Side-chain changes in a nanobody against a MIP18 family-like protein

The target is a MIP18 family-like domain-containing protein, possibly a single domain of it. Its site combines loops and helices and presents acidic, aliphatic and aromatic side chains. The binder is a 115-residue nanobody. All structures and binding outcomes here are computed rather than measured.

Target sequence: MTAALDTEQIRTALRKVVDPEVGANIVDLGLIYRIEFDAPGKLLIEMTMTSPACPMGEMIVDDAYAELERVLPADCQPEIRLVWEPPWAPSMMSEKCRLSLGWNEADSA

Starting binder sequence: QVQLQESGGGLVQAGGSLRLSCAASGSISSKYIGTWYRQAPGKQREWVATMFVGGGTKYASSVEGRFTLSRDNAKNTVYLQMNSLKPEDTAVYYCNLLDPYGQYWGQGTQVTVSS

Structure prediction before any mutation:
Amino acid sequence: MTAALDTEQIRTALRKVVDPEVGANIVDLGLIYRIEFDAPGKLLIEMTMTSPACPMGEMIVDDAYAELERVLPADCQPEIRLVWEPPWAPSMMSEKCRLSLGWNEADSA
Amino acid sequence: QVQLQESGGGLVQAGGSLRLSCAASGSISSKYIGTWYRQAPGKQREWVATMFVGGGTKYASSVEGRFTLSRDNAKNTVYLQMNSLKPEDTAVYYCNLLDPYGQYWGQGTQVTVSS
């Protein structure tokens, strides 16, 4: 019997995926726009990159699939879609991530 | 609106050096992250190096030991010192600055290294 997963467990797996250019994980960067269990055995993830010009997109998506494979039951097939709306902005980063980059709460106004 | 001006590119013989500059004008925070990318003809854009707010740096393995990032916060300028240049370093170099409010790109500067 496979255990039921929820969106927070999916986010935990995805936090292991790091954007090497920034040194922060893709969840804290605000790159994950949507996590949805559409039907039994179907998981949809919509994510973006910091820019369409980012050369790391394919590697990051591959890493995300690898981490999901480690936690998902064998009968659950994830689909990751790259989306570009809304365009990513620094305000989408978690406050923890912004602080780790040297930005404080006043910088986020 | 923030504008980036890249400069310092040009033609140089292999083994030579160039210093690229990326100067920001407008209302950019002094707490920015600066990244250089490059794109050679017929190739995908590749990451070169990043300088973080605290001064830490990371380099692509292909340039580590030869390229050095620095910055002048009073001028909102990031520099890429490129030493021991090789023909494979030939590319258009792009500057990206990321601050708490936005992300900004330059138009690129050509670096050509002759053998």

Numbering is sequential along each chain, not by an antibody scheme. In the starting model, the binder's CDR2 and nearby framework meet the target loop at P20, E21 and V22. CDR1 lies against target L101, W103 and D107, and CDR3 reaches across target T50, W88, P90, R98, W103 and D107. All changes are in the binder, and each mutant is made from and compared with the baseline, the best design up to that point.

T35F is a predicted gain for binding. Binder T35, in CDR1, has no stable contact with the target, whereas the phenylalanine rests against target E21 and V22. The ring probably fills space that threonine cannot reach, covering the valine and the aliphatic part of the glutamate. This mutant becomes the baseline.

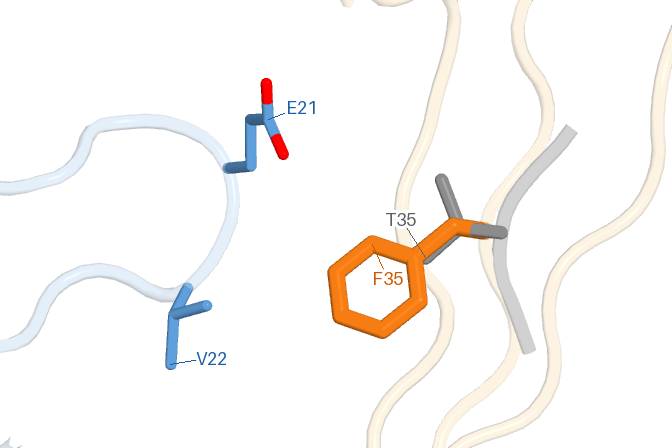
T35F beside target E21 and V22, with the old side chain in gray, the new one in orange and target residues in blue. Dashes in these pictures mark polar contacts in a single prediction; some don't hold up in repeat predictions, and the text doesn't count them.

If P100F is introduced, predicted binding weakens sharply. Binder P100, in CDR3, lies against target W103 and hydrogen-bonds through its backbone to target R98. Phenylalanine touches both residues but loses the hydrogen bond, and binder Y101 no longer rests on target D107. Proline restricts backbone rotation, so it may hold the loop in a shape that supports these contacts. The baseline is unchanged.

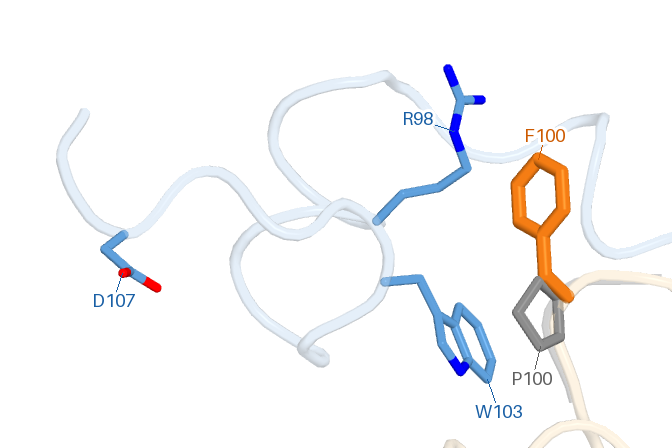
P100F with target R98, W103 and D107.

The modelled effect of K31P+I33L is a large reduction in binding, and the pair is not kept. Both CDR1 positions retain their contacts: binder residue 31 with target W103, including a backbone hydrogen bond, and residue 33 with target L101 and W103. Binder V53 gains contact with target L101, while binder Y101 loses contact with target D107. These shifts do not explain so large a loss.

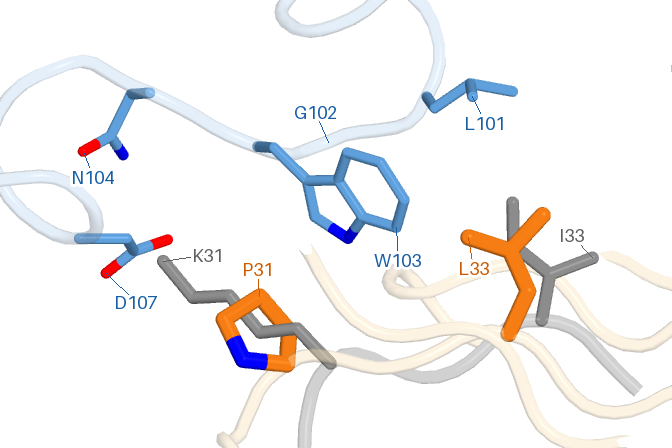
K31P+I33L near target L101, W103 and D107.

F35E+L98I rates as a heavy loss for predicted binding and is discarded. The mutant cannot be placed reliably on the target. In the baseline, binder F35 covers target E21 and V22, and binder L98 in CDR3 touches target W88, P90 and W103. A carboxylate beside E21 would plausibly be repelled, and a β-branched isoleucine may fit differently from leucine, but the two effects cannot be separated.

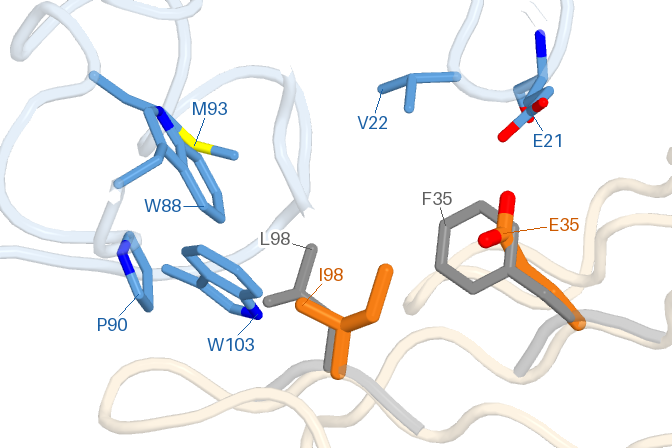
F35E+L98I laid onto the baseline pose, with target E21, V22, W88, P90 and W103.

With K31P+F35M, binding is expected to fall steeply, so the baseline stands. Binder P31 again preserves the contacts with target W103, and binder V53 gains contact with target G102 and W103. Methionine at position 35, however, only grazes target E21 and leaves V22. Losing the ring is a plausible cause, although both mutants carrying K31P fare badly and the proline may also contribute.

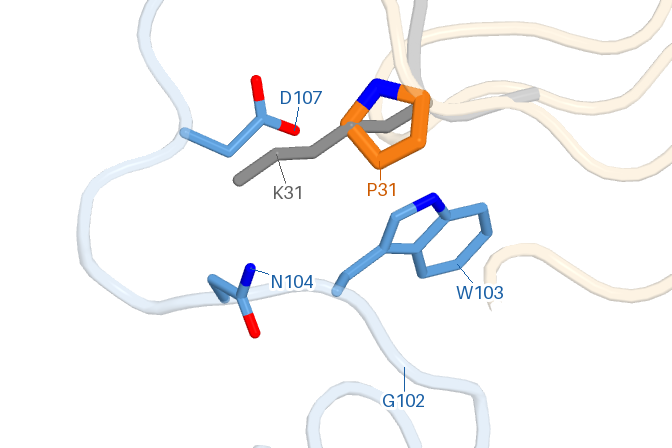
K31P near target G102, W103 and D107.

K31A+G54K leaves predicted binding about where it was and is not adopted. Binder A31 keeps the backbone hydrogen bond to target W103 but no longer lies against that residue. In CDR2, binder G54 has no stable contact, and its replacement only brushes target G102. Unless the changes offset each other, the lysine side chain at position 31 is dispensable in this baseline.

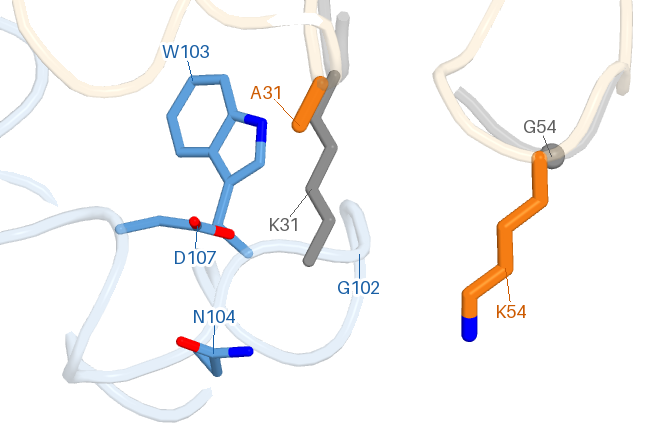
K31A+G54K near target G102, W103 and D107.

V53I+D99K is a plain loss in predicted binding and is dropped. The larger I53 in CDR2 turns marginal contact into packing against target G102 and W103, while binder residue 99 stays peripheral. Binder P100 gains contact with target S108, and binder Y101 trades target D107 for S91 and R98. Binder Y37 also leaves target P55, and binder Q103 loses its hydrogen bond to the target T50 backbone. The rearrangement apparently costs more than it adds.

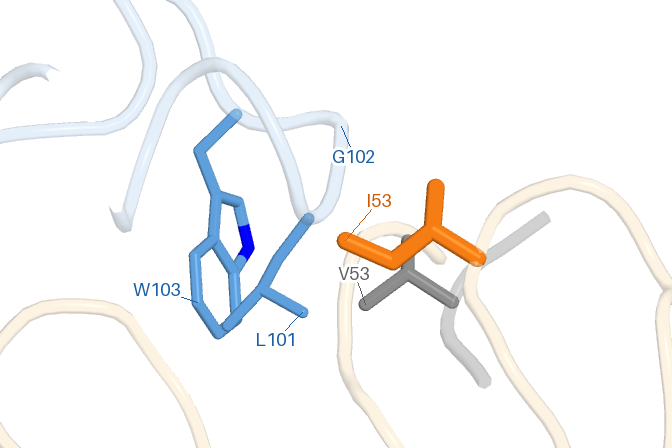
V53I with target L101, G102 and W103.

If L98W+G102D is introduced, predicted binding improves. Binder W98 keeps the leucine's contacts with target W88, P90 and W103 and extends to target V22, T50 and M93. Binder residue 102 only skims target P90, before and after, and binder V53 settles against target W103. The broad indole ring seems well suited to this largely nonpolar patch and is the likelier source of the gain, though it is not tested alone. Both changes enter the baseline.

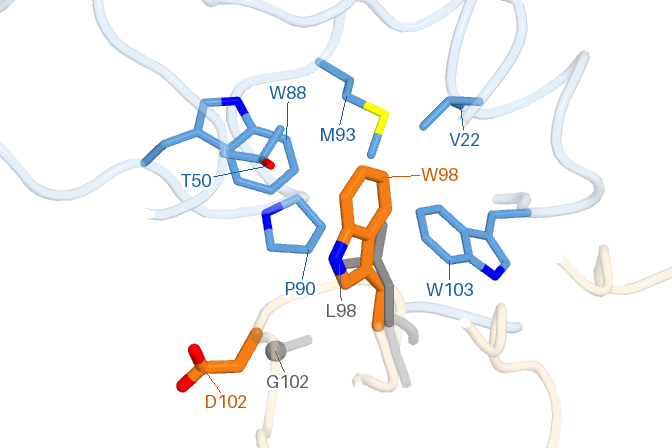
L98W+G102D with target V22, T50, W88, P90, M93 and W103.

The computed effect of T50N+P100S is much weaker binding, and neither change is kept. No dependable binding mode emerges. In the baseline, binder T50 in CDR2 hydrogen-bonds to the target E21 backbone, and binder P100 engages target R98, W103 and D107. The pair may disturb both sides of the interface at once, with serine also making CDR3 more flexible.

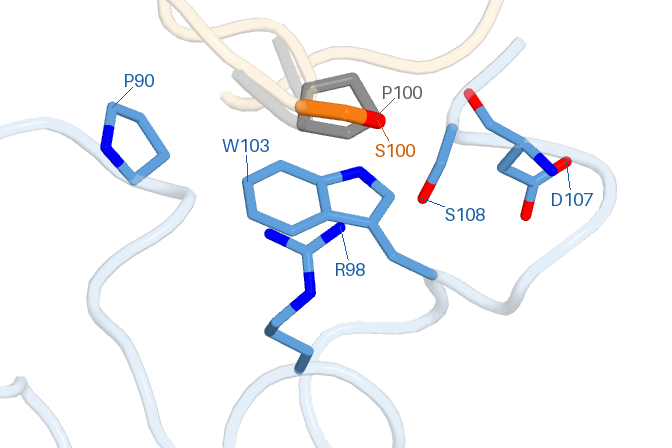
P100S laid onto the baseline pose, with target R98, W103 and D107.

K31I+W98L counts as a predicted loss for binding, and the baseline stays. Binder I31 retains contact with target W103 and D107 but cannot form the lysine's salt bridge to D107. Returning binder position 98 to leucine gives up target V22, T50 and M93, and binder V53 draws away from target W103. The result is consistent with a benefit from tryptophan, although the missing salt bridge could also matter.

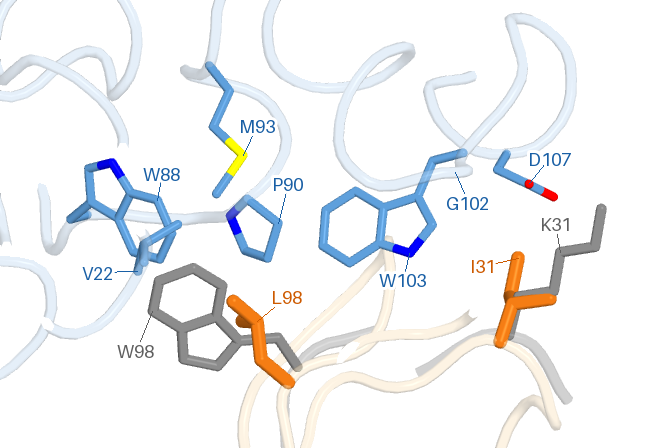
K31I+W98L with target V22, M93, W103 and D107.

With F52L, binding is expected to stay about the same. Binder F52, in CDR2, sits against target V22 and L101, which leucine scarcely reaches. The hydrogen bonds from binder K58 to target P20 and from binder P100 to target R98 disappear, while binder V53 gains contact with target G102. The contacts do not explain why this costs so little. The baseline keeps phenylalanine.

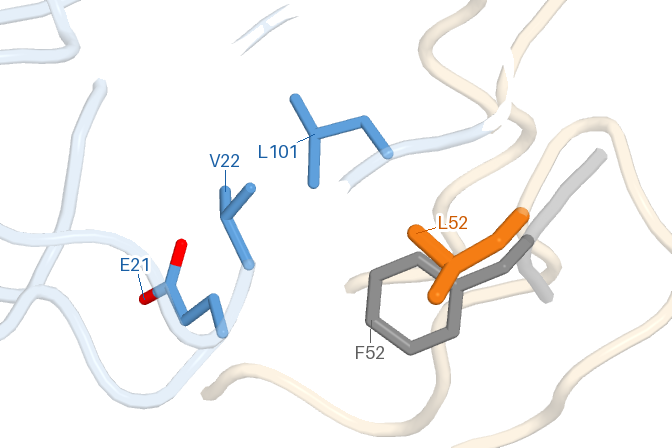
F52L with target E21, V22 and L101.

F52Y+P100E greatly reduces predicted binding and is set aside. The modelling gives no trustworthy complex. Tyrosine would bring a hydroxyl toward nonpolar target V22 and L101, and glutamate would replace the rigid proline with a negative charge near target D107. Either could be responsible.

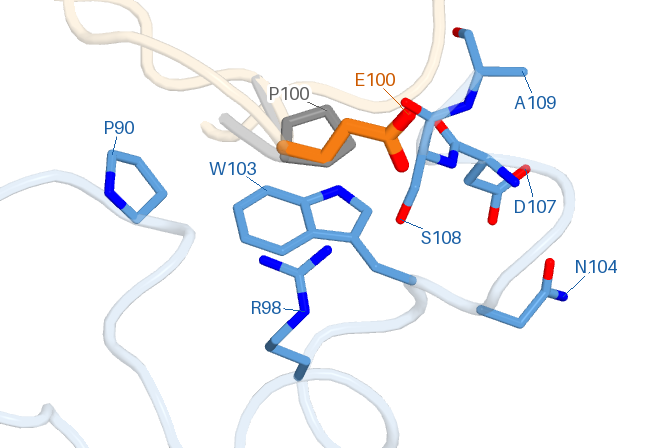
P100E laid onto the baseline pose, with target R98, W103 and D107.

T50R+D99E rates as a large predicted loss and is not retained. Binder R50 lacks the threonine's hydrogen bond to the target E21 backbone and makes only glancing contact with E21 and V22. Binder F52 loses contact with target V22, and binder K58 loses its bond to target P20. Binder residue 99 remains peripheral, though binder Y101 gains contact with target A109. Despite its complementary charge, arginine may be too long to fit beside E21.

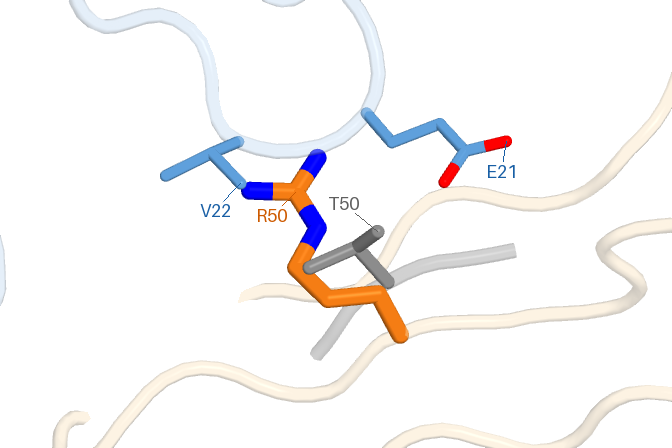
T50R with target E21 and V22.

If F35W+Q103D is introduced, predicted binding drops severely, so the baseline holds. The mutant's position on the target is uncertain. Tryptophan may be too bulky for the space binder F35 occupies against target E21 and V22. Aspartate is shorter than binder Q103 and lacks its amide donor, so it is unlikely to preserve the hydrogen bond to the target T50 backbone.

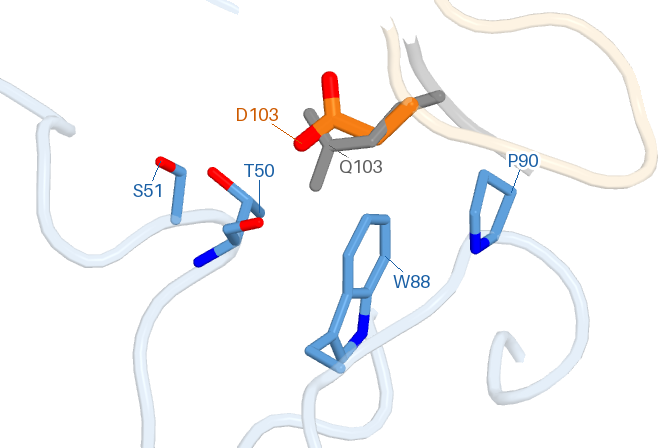
Q103D near target T50, S51, W88 and P90.

The modelled effect of I33L+V53P is stronger binding. Binder L33 lies against target L101 and W103, as isoleucine does. Binder P53 touches target W103 more lightly than valine, and binder K58 loses its hydrogen bond to the target P20 backbone. The contacts do not account for the gain, though proline may stiffen CDR2 in a useful shape. I33L also appears in an unfavorable mutant with K31P, so its effect cannot be judged apart from its partner. Both changes join the baseline.

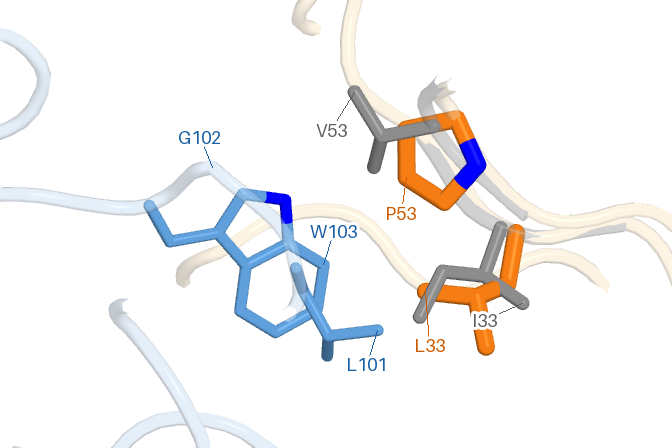
I33L+V53P with target L101, G102 and W103.

L33F+P100G is a major loss for predicted binding and is discarded. The model does not settle on a credible complex. Phenylalanine may crowd target L101 and W103 where leucine fits, while glycine removes both the proline's contact surface and its restraint on CDR3.

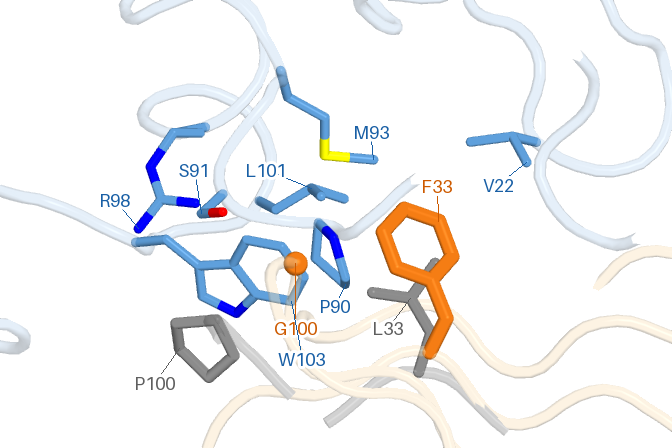
L33F+P100G laid onto the baseline pose, with target R98, L101 and W103.

With T50D, binding is expected to weaken greatly. Binder D50 loses the hydrogen bond to the target E21 backbone and hardly meets E21 or V22. Binder F35 loses contact with target E21 and binder W47 with target M56, although the bond from binder K58 to target P20 returns. Charge repulsion may contribute, but the mutants carrying asparagine and arginine also fare badly, which suggests a need for threonine's compact shape and hydroxyl. The baseline keeps T50.

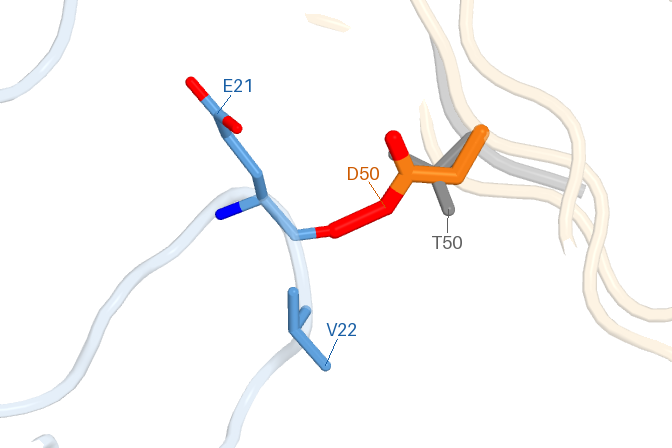
T50D with target E21 and V22.

K31F+W98F lowers predicted binding by a wide margin and is not carried forward. No reliable arrangement of the two chains is found. Phenylalanine at binder position 31 cannot form the salt bridge to target D107, and at position 98 it offers less surface to the patch spanning target V22, W88 and M93. Since the smaller leucine does yield a modelled complex at position 98, size there is unlikely to be the whole explanation.

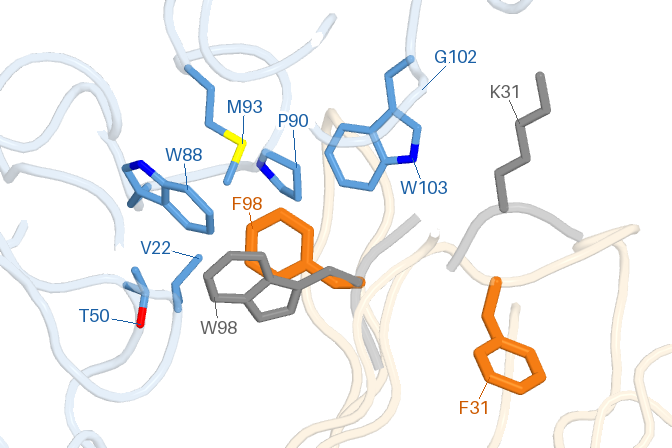
K31F+W98F laid onto the baseline pose, with target V22, W88, M93 and W103.

P53G+P100V rates as a severe predicted loss, leaving the baseline in place. The binder again has no well-defined placement. Binder P53 has only faint contact with target L101 and W103, whereas binder P100 engages target R98 and W103 directly. Removing both prolines may loosen CDR2 and CDR3 together.

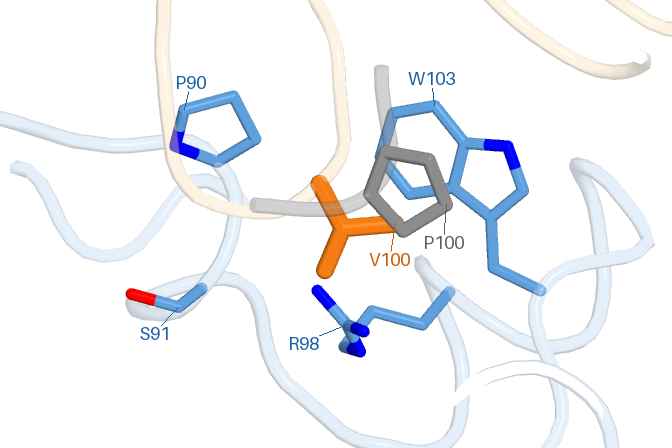
P100V laid onto the baseline pose, with target P90, R98 and W103.

The best design overall carries I33L+T35F+V53P+L98W+G102D. It is predicted to bind far better than the starting nanobody, and its interface is modelled with confidence.

Final binder sequence: QVQLQESGGGLVQAGGSLRLSCAASGSISSKYLGFWYRQAPGKQREWVATMFPGGGTKYASSVEGRFTLSRDNAKNTVYLQMNSLKPEDTAVYYCNLWDPYDQYWGQGTQVTVSS

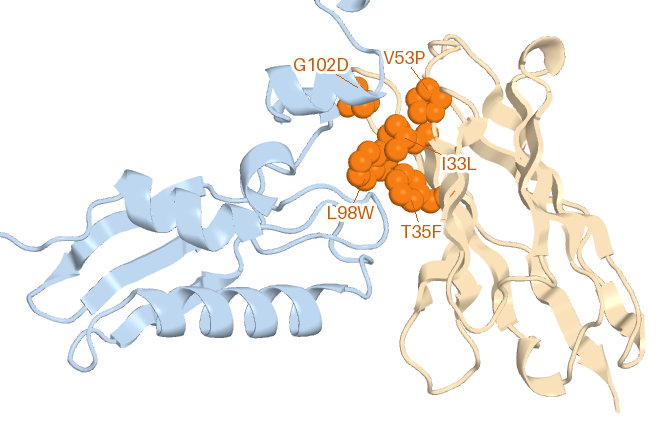
The final complex, with the target in pale blue, the binder in pale orange and side chains that differ from the start as orange spheres.

Around target E21 and V22, the predictions favor phenylalanine at binder position 35 and threonine at position 50, the two preferences supported by single changes in this region. Framework Y37 and W47 also enclose target E21, with Y37 hydrogen-bonding to it. Binder position 52 accepts phenylalanine or leucine. Over the patch formed by target V22, T50, W88, P90 and M93, the favored designs place tryptophan at binder position 98, with binder Q103 bonding to the target T50 backbone.

Around target L101 and W103, the predictions favor a medium aliphatic residue at binder position 33 and proline at position 100, with L33 and P53 supported only as a pair. Binder K31 supplies backbone bonding to target W103 and a salt bridge to target D107, although a mutant with alanine there is tolerated.

The predictions argue most clearly against replacing binder P100 or T50, since every mutant that does so fares far worse. On evidence from paired changes only, they also disfavor glutamate, methionine or tryptophan at binder position 35 and proline at position 31. Overall, the models favor nonpolar side chains sized to this site, carried on loops that preserve its backbone hydrogen bonds.